Side-chain substitutions in a nanobody against a tetratricopeptide repeat protein

The surface that this nanobody covered on its target, a tetratricopeptide repeat protein, was largely helical, with alanines and larger aliphatic side chains lying among acidic ones. All structures and outcomes described here were computed, so each verdict reflects a predicted interface and not a measured affinity.

Target sequence: MITEEKKRVLELFAEGRKLYKLMKFAEASERFAAALAIDPSDGPAKVYLDRCDTYVIDPPDEDWDGVFVMKHK

Starting nanobody: EVQLVESGGGLVQPGGSLTLSCAASGSTSGIFRMAWYRQAPGKKRELVAGIYLGVVTKYMDSVKGRFTISRDNAKNSVYLQMNSLRAEDTAVYYCAANPASGGEKGYWGQGTLVTVSS

Here is the predicted structure of the unmutated complex.
């Protein structure tokens, strides 16, 4: 009983991360937002939603290794 | 297809307040996300605040505690209450919307200029 909501959050997070690594940031953001709708305090989903919102309009280079890096300038 | 119309921009003194409005029309069922972005001259467009699924809100760090996003689901409208405005908040503010399961497609408004100056 405890984990139906937690299981859903984990599934949504996993789906979001797959989309994120494929650089499908709008679709990934939908998954992370759905996870936050179930558990508003989920730290990892908050972090990835922020990254998606950045990358949607300023995507990383095609050789990106999946690690979020602050832009150096 | 969705059309977004922003309003409420203008000239305001530092420390002042403005309320931006964005009304969505057209095929508006299924919009899961509405957001405000801004772009200042010489800078990249950046997310200011977003509201997802009508309940999840996000803010950029520099506006937390000063700006509040809200949504009227019945009207498919989103609002940005901007308080304690600073010169660095000067930008064109854009409303954006995304339909659920719409892939990469999003819709943008025309933008409304906010100028914070003495």
């Amino acid at each position: 009983m405890i984990t139906e909501e937690k299981k859903r959050v984990l599934e949504l997070f996993a789906e979001g991360r797959k989309l994120y690594k494929l650089m499908k940031f709008a679709e990934a953001s939908e998954r992370f937002a759905a996870a936050l709708a179930i558990d508003p305090s989920d730290g990892p989903a908050k972090v990835y939603l922020d990254r998606c919102d950045t990358y949607v309009i300023d995507p990383p280079d095609e050789d990106w290794d999946g690690v979020f890096v602050m832009k150096h300038k | 297809e969705v059309q977004l119309v922003e309003s409420g921009g203008g000239l305001v003194q530092p420390g002042g307040s403005l309320t931006l409005s964005c009304a969505a029309s057209g095929s508006t069922s299924g919009i899961f996300r509405m957001a405000w972005y801004r772009q200042a001259p010489g800078k990249k467009r950046e997310l200011v605040a977003g509201i997802y699924l009508g309940v999840v809100t996000k803010y950029m760090d520099s506006v937390k505690g000063r700006f509040t996003i809200s949504r009227d689901n019945a009207k498919n409208s989103v609002y940005l209450q901007m308080n304690s405005l600073r010169a660095e908040d000067t930008a064109v503010y854009y409303c954006a919307a995304n339909p659920a399961s719409g892939g990469e497609k999003g819709y943008w408004g025309q933008g409304t200029l906010v100028t914070v100056s003495s």

Residues are numbered sequentially along each chain, not by an antibody scheme. In the starting model, the binder's CDR2 residues Y52, L53 and V56 covered a nonpolar patch made of target A33, A34, L36, A37 and L49. Binder R33, K44 and K58 formed salt bridges with target D53, D58 and D50, respectively, while framework Y37 and W108 leaned on target I57. Each mutant was made from, and compared with, the best design up to that point, called the template.

1. For the Y52->F mutant, predicted binding to the target deteriorated. In the template, this CDR2 tyrosine laid its ring against target A33 and L49 and made a hydrogen bond to target D53. Phenylalanine keeps the ring but lacks the hydroxyl, and the mutant could not be placed reliably on the target. With so small a chemical difference, the likeliest reading is that the hydrogen bond mattered.

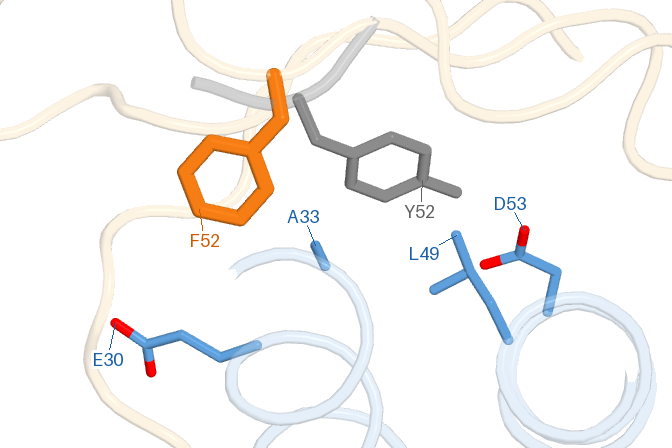
Y52->F laid onto the template's pose, with the old side chain in gray, the new one in orange and target E30, A33, L49 and D53 in blue. These views use one predicted model apiece and draw its polar contacts as dashes; the description keeps to bonds found in a majority of the models.

2. The S101->H mutant's modelled affinity seemed about the same as the template's. S101, in CDR3, had no consistent partner on the target, and the larger histidine only grazed target E30. So marginal a contact apparently neither helped nor hurt, and the serine was kept.

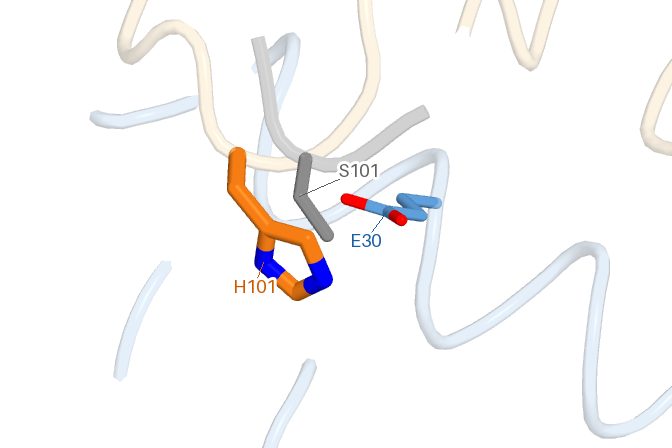
S101->H shown with target E30.

3. A100->G is worth a look because it impaired predicted binding. This CDR3 alanine only brushed target E30, yet the glycine mutant gave no dependable model of the complex. That light contact hardly explains the result. Glycine allows a backbone more conformations, so the loop may have become less well ordered, though that is only an inference.

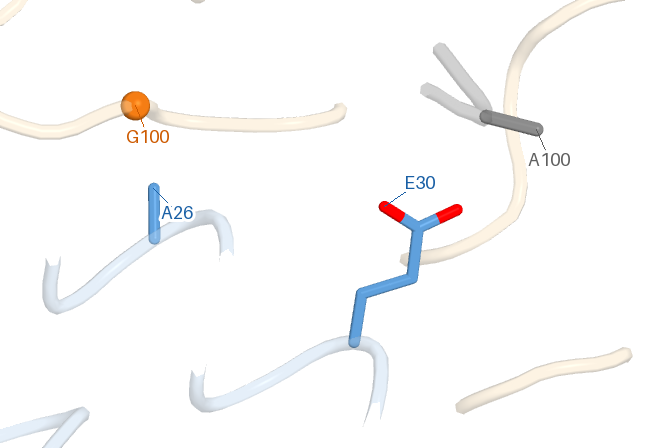
A100->G laid onto the template's pose, with target A26 and E30.

4. With L53->N, computed binding became weaker. The CDR2 leucine had rested on target A33 and A34, whose methyl side chains offer nothing for an amide to hydrogen bond with. Asparagine is roughly similar in shape but polar, and the mutant's position on the target was uncertain. Burying an amide there would presumably cost its bonds to water without replacing them.

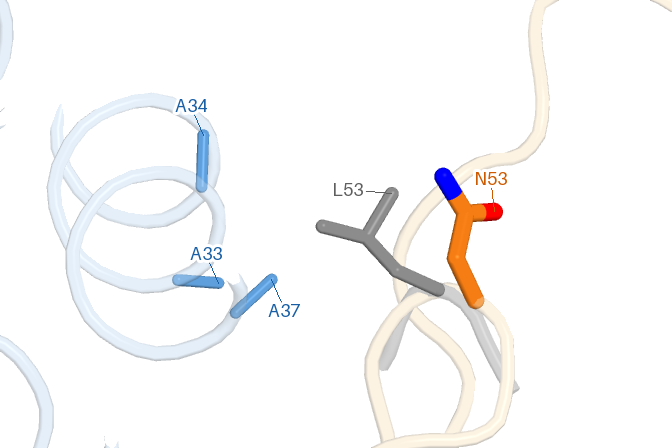
L53->N shown with target A33, A34 and A37.

5. The A100->Y mutant's affinity appeared, in the prediction, lower than the template's. Where alanine had just reached target E30, tyrosine left no trustworthy pose from which to read new contacts. The ring may have been too bulky for the space. Taken with the glycine result, this suggested a position suited to a side chain that is present but small.

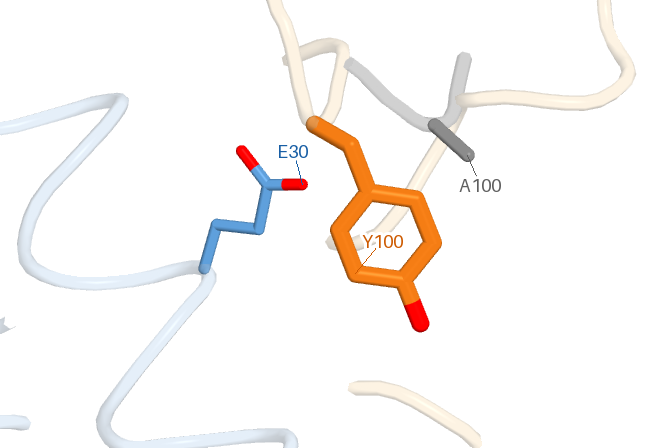
A100->Y shown with target E30.

6. L53->V deserves attention because it weakened modelled binding. Valine is nonpolar, like the leucine that covered target A33 and A34, but the mutant found no convincing placement. Being shorter and branched closer to the backbone, valine probably could not reach the two alanines as well. Hydrophobicity alone did not seem sufficient here.

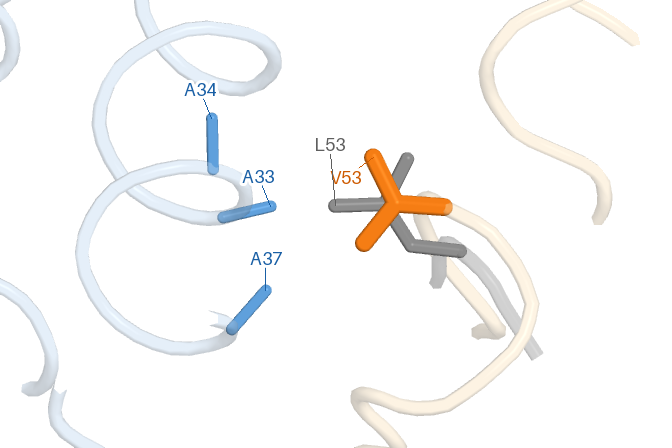
L53->V shown with target A33, A34 and A37.

7. For Y52->R, binding was predicted to decline. In principle, arginine could pair with target D53, the tyrosine's hydrogen-bond partner, but no reliable complex emerged to support that. A flexible, charged side chain is probably a poor substitute for a ring against target A33 and L49. Together with the phenylalanine mutant, this implied that position 52 needed both the ring and its polar tip.

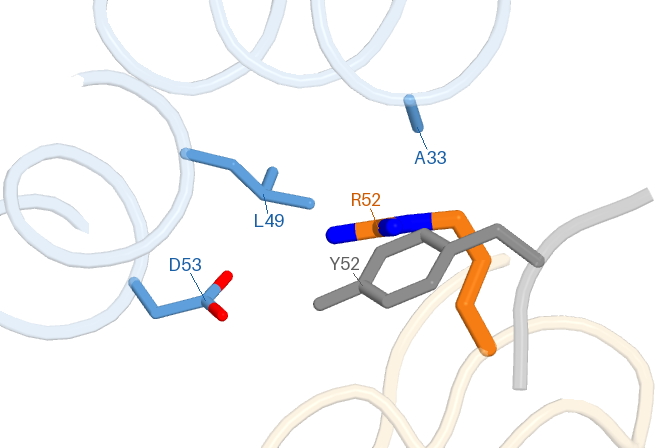
Y52->R shown with target A33, L49 and D53.

8. The K58->I mutant's expected affinity fell below the template's. This CDR2 lysine had done two jobs, lying against target L49 and forming a salt bridge with target D50. Isoleucine could offer nonpolar contact but no charge, and the mutant's binding mode was left unresolved. Loss of the salt bridge is a plausible cause, although the shorter, branched shape may also have contributed.

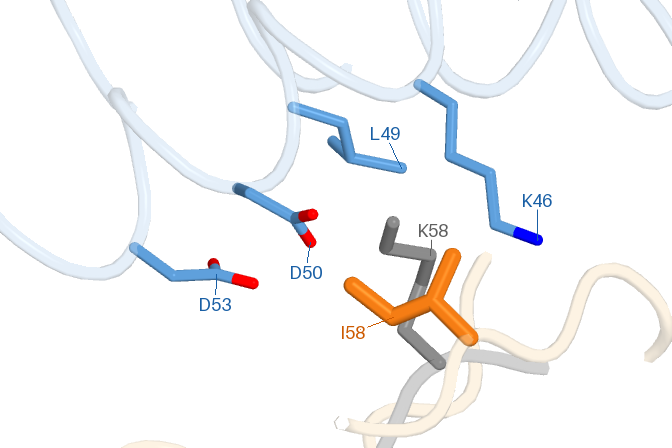
K58->I shown with target K46, L49, D50 and D53.

9. R33->K merits a look because it improved predicted binding. The CDR1 arginine had formed a salt bridge with target D53, and lysine formed one with the same partner, so the contacts at this position do not account for the gain. Perhaps the compact ammonium group fitted more easily than a broad guanidinium beside an aspartate that binder L47 and Y52 also touched. This mutant became the template, and K33 was carried forward.

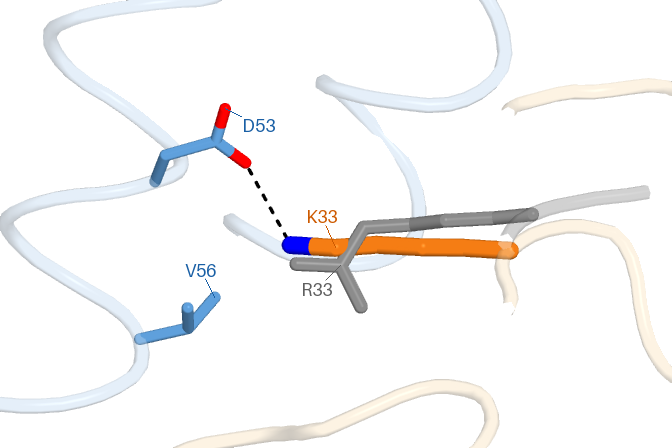
R33->K shown with target D53 and V56.

10. For the F32->N mutant, modelled binding deteriorated sharply. In the new template, this CDR1 phenylalanine lay across target A26 and E30, about one helical turn apart. With asparagine, the nanobody could not be positioned with any assurance. A broad ring can cover both an alanine methyl and the aliphatic stem of a glutamate, which a short polar amide presumably could not do.

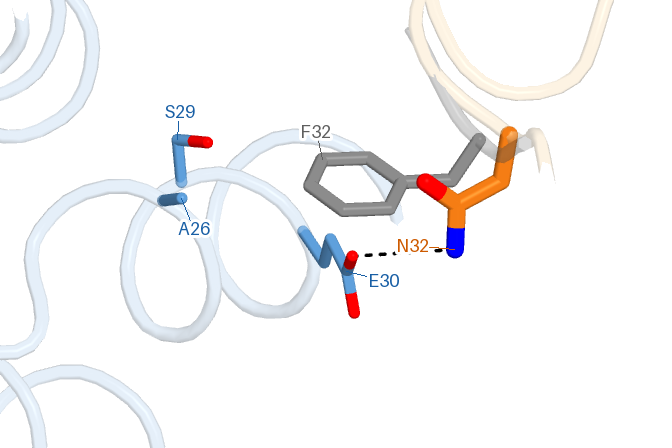
F32->N shown with target A26, S29 and E30.

11. The F32->L mutant's computed affinity came out far lower than the template's. Leucine preserved the nonpolar character of the side chain facing target A26 and E30, yet it too yielded no credible pose. The position therefore seemed to depend on something more particular to phenylalanine, most likely its size and flat aromatic face.

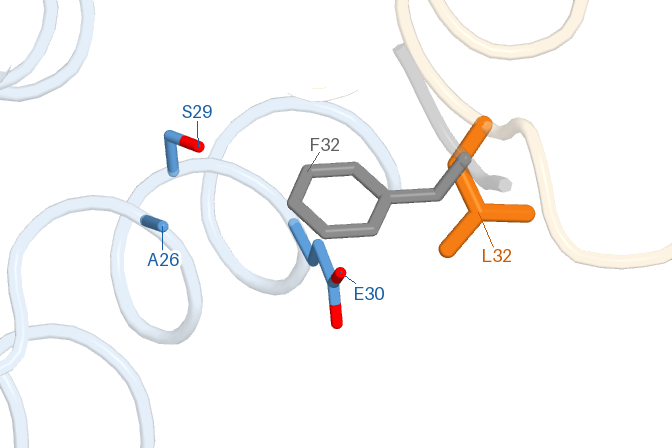
F32->L shown with target A26, S29 and E30.

12. L53->F is of interest because it reduced predicted binding. Phenylalanine retained the leucine's contacts with target A33 and A34 and also reached target E30. Touching more of the target thus did not make a better interface. The contacts give no clear cause, but a rigid ring may have sat less comfortably on the alanines than leucine did.

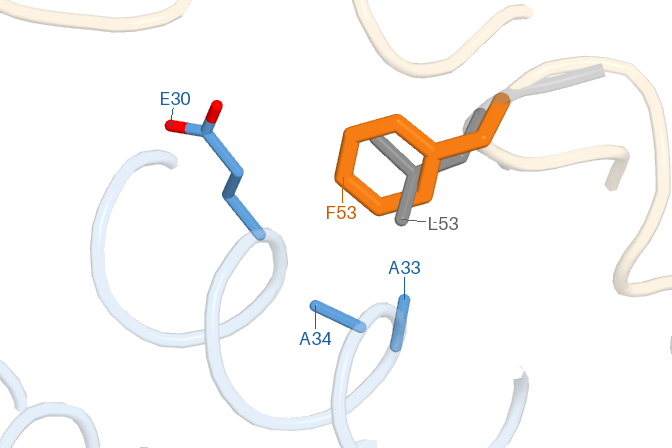
L53->F shown with target E30, A33 and A34.

13. With E104->N, binding to the target was predicted to improve. This CDR3 glutamate had no stable contact in the template, although in the starting model it had touched target A26 and lain near the like charge of target E27. Asparagine made hydrogen bonds to the backbone of target M23, F25 and A26 and also rested against F25. A neutral amide can both donate and accept hydrogen bonds, which suits exposed backbone where a loop enters a helix. Those bonds probably drove the gain, perhaps helped by removal of the negative charge. N104 joined K33 in the template.

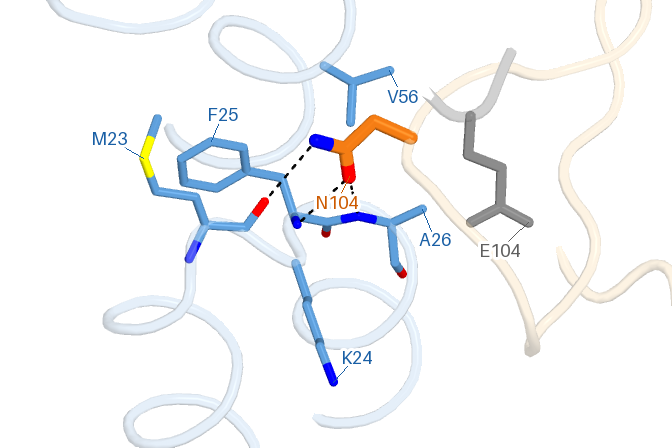
E104->N, with the earlier binder laid onto the new pose, beside target M23, K24, F25, A26 and V56.

14. The L53->W mutant's modelled affinity was much lower than the template's. Leucine had covered target A33 and A34, whereas tryptophan met E30 and A33 and gave up A34. The effect spread to other loops, with binder F32 losing its contact with target A26 and binder N104 its packing against target F25. The bulky indole seems to have nudged the nanobody out of its seat, consistent with the milder penalty for phenylalanine.

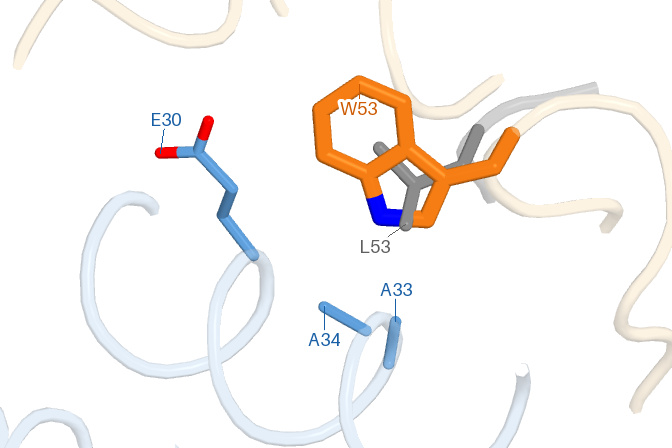
L53->W shown with target E30, A33 and A34.

15. A100->S is worth examining because it strengthened computed binding. Alanine had only skimmed target E27 and E30, while serine made a hydrogen bond to E30. A hydroxyl is a good donor to a carboxylate and adds little volume. That could explain why serine helped where glycine, with no side chain, and tyrosine, with its hydroxyl on a large ring, had not. S100 was carried into the template.

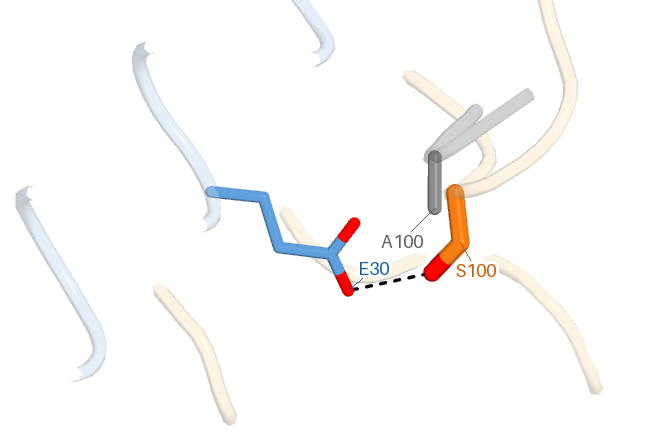
A100->S shown with target E30.

16. For F32->L, now made in the template carrying S100 and N104, predicted binding dropped steeply. Phenylalanine had still spanned target A26 and E30, and with leucine there was once more no well-defined complex. The added CDR3 hydrogen bonds apparently could not compensate for the missing ring, and F32 was retained.

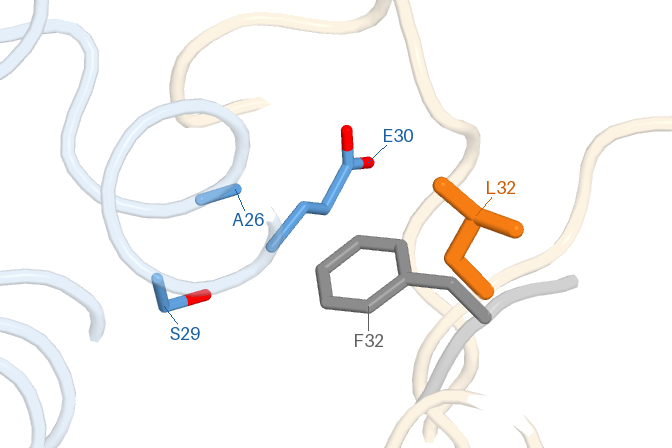
F32->L in the later template, shown with target A26, S29 and E30.

The best design overall was mutant 15, which carried R33->K/A100->S/E104->N. It ranked far above the starting nanobody in predicted binding, although confidence in its modelled interface was only moderate.

Final nanobody: EVQLVESGGGLVQPGGSLTLSCAASGSTSGIFKMAWYRQAPGKKRELVAGIYLGVVTKYMDSVKGRFTISRDNAKNSVYLQMNSLRAEDTAVYYCAANPSSGGNKGYWGQGTLVTVSS

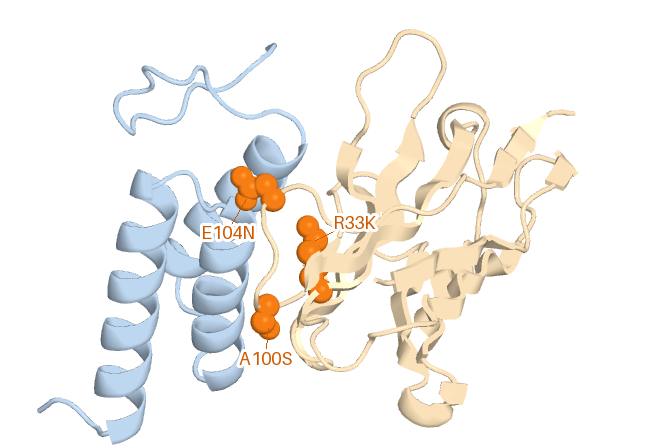
The whole final complex, with the target in pale blue, the binder in pale orange and the side chains that differ from the start as orange spheres.

Against this target, the predictions favored closely fitted packing by three binder residues. These were an aromatic F32 over target A26 and E30, a medium-sized aliphatic L53 over target A33 and A34, and Y52, with its ring on target A33 and L49 and its hydroxyl bonded to target D53. Around them, the models preferred polar groups matched to the surface: lysines at binder positions 33 and 58 for the acidic pair of target D50 and D53, a small hydrogen-bond donor at 100 for target E30, and a neutral amide at 104 for the target backbone around F25. Binder Y37, K44, L47, V56 and W108 completed the interface but were never varied, so their preferences remained untested.

The predictions argued against giving up the ring at binder position 32, replacing the tyrosine at 52 or trading the charge at 58 for a nonpolar group. They also disfavored shorter, polar or aromatic side chains at 53, glycine or a bulky ring at 100, and glutamate at 104. What they favored was leaving the central packing intact and making modest polar adjustments around it.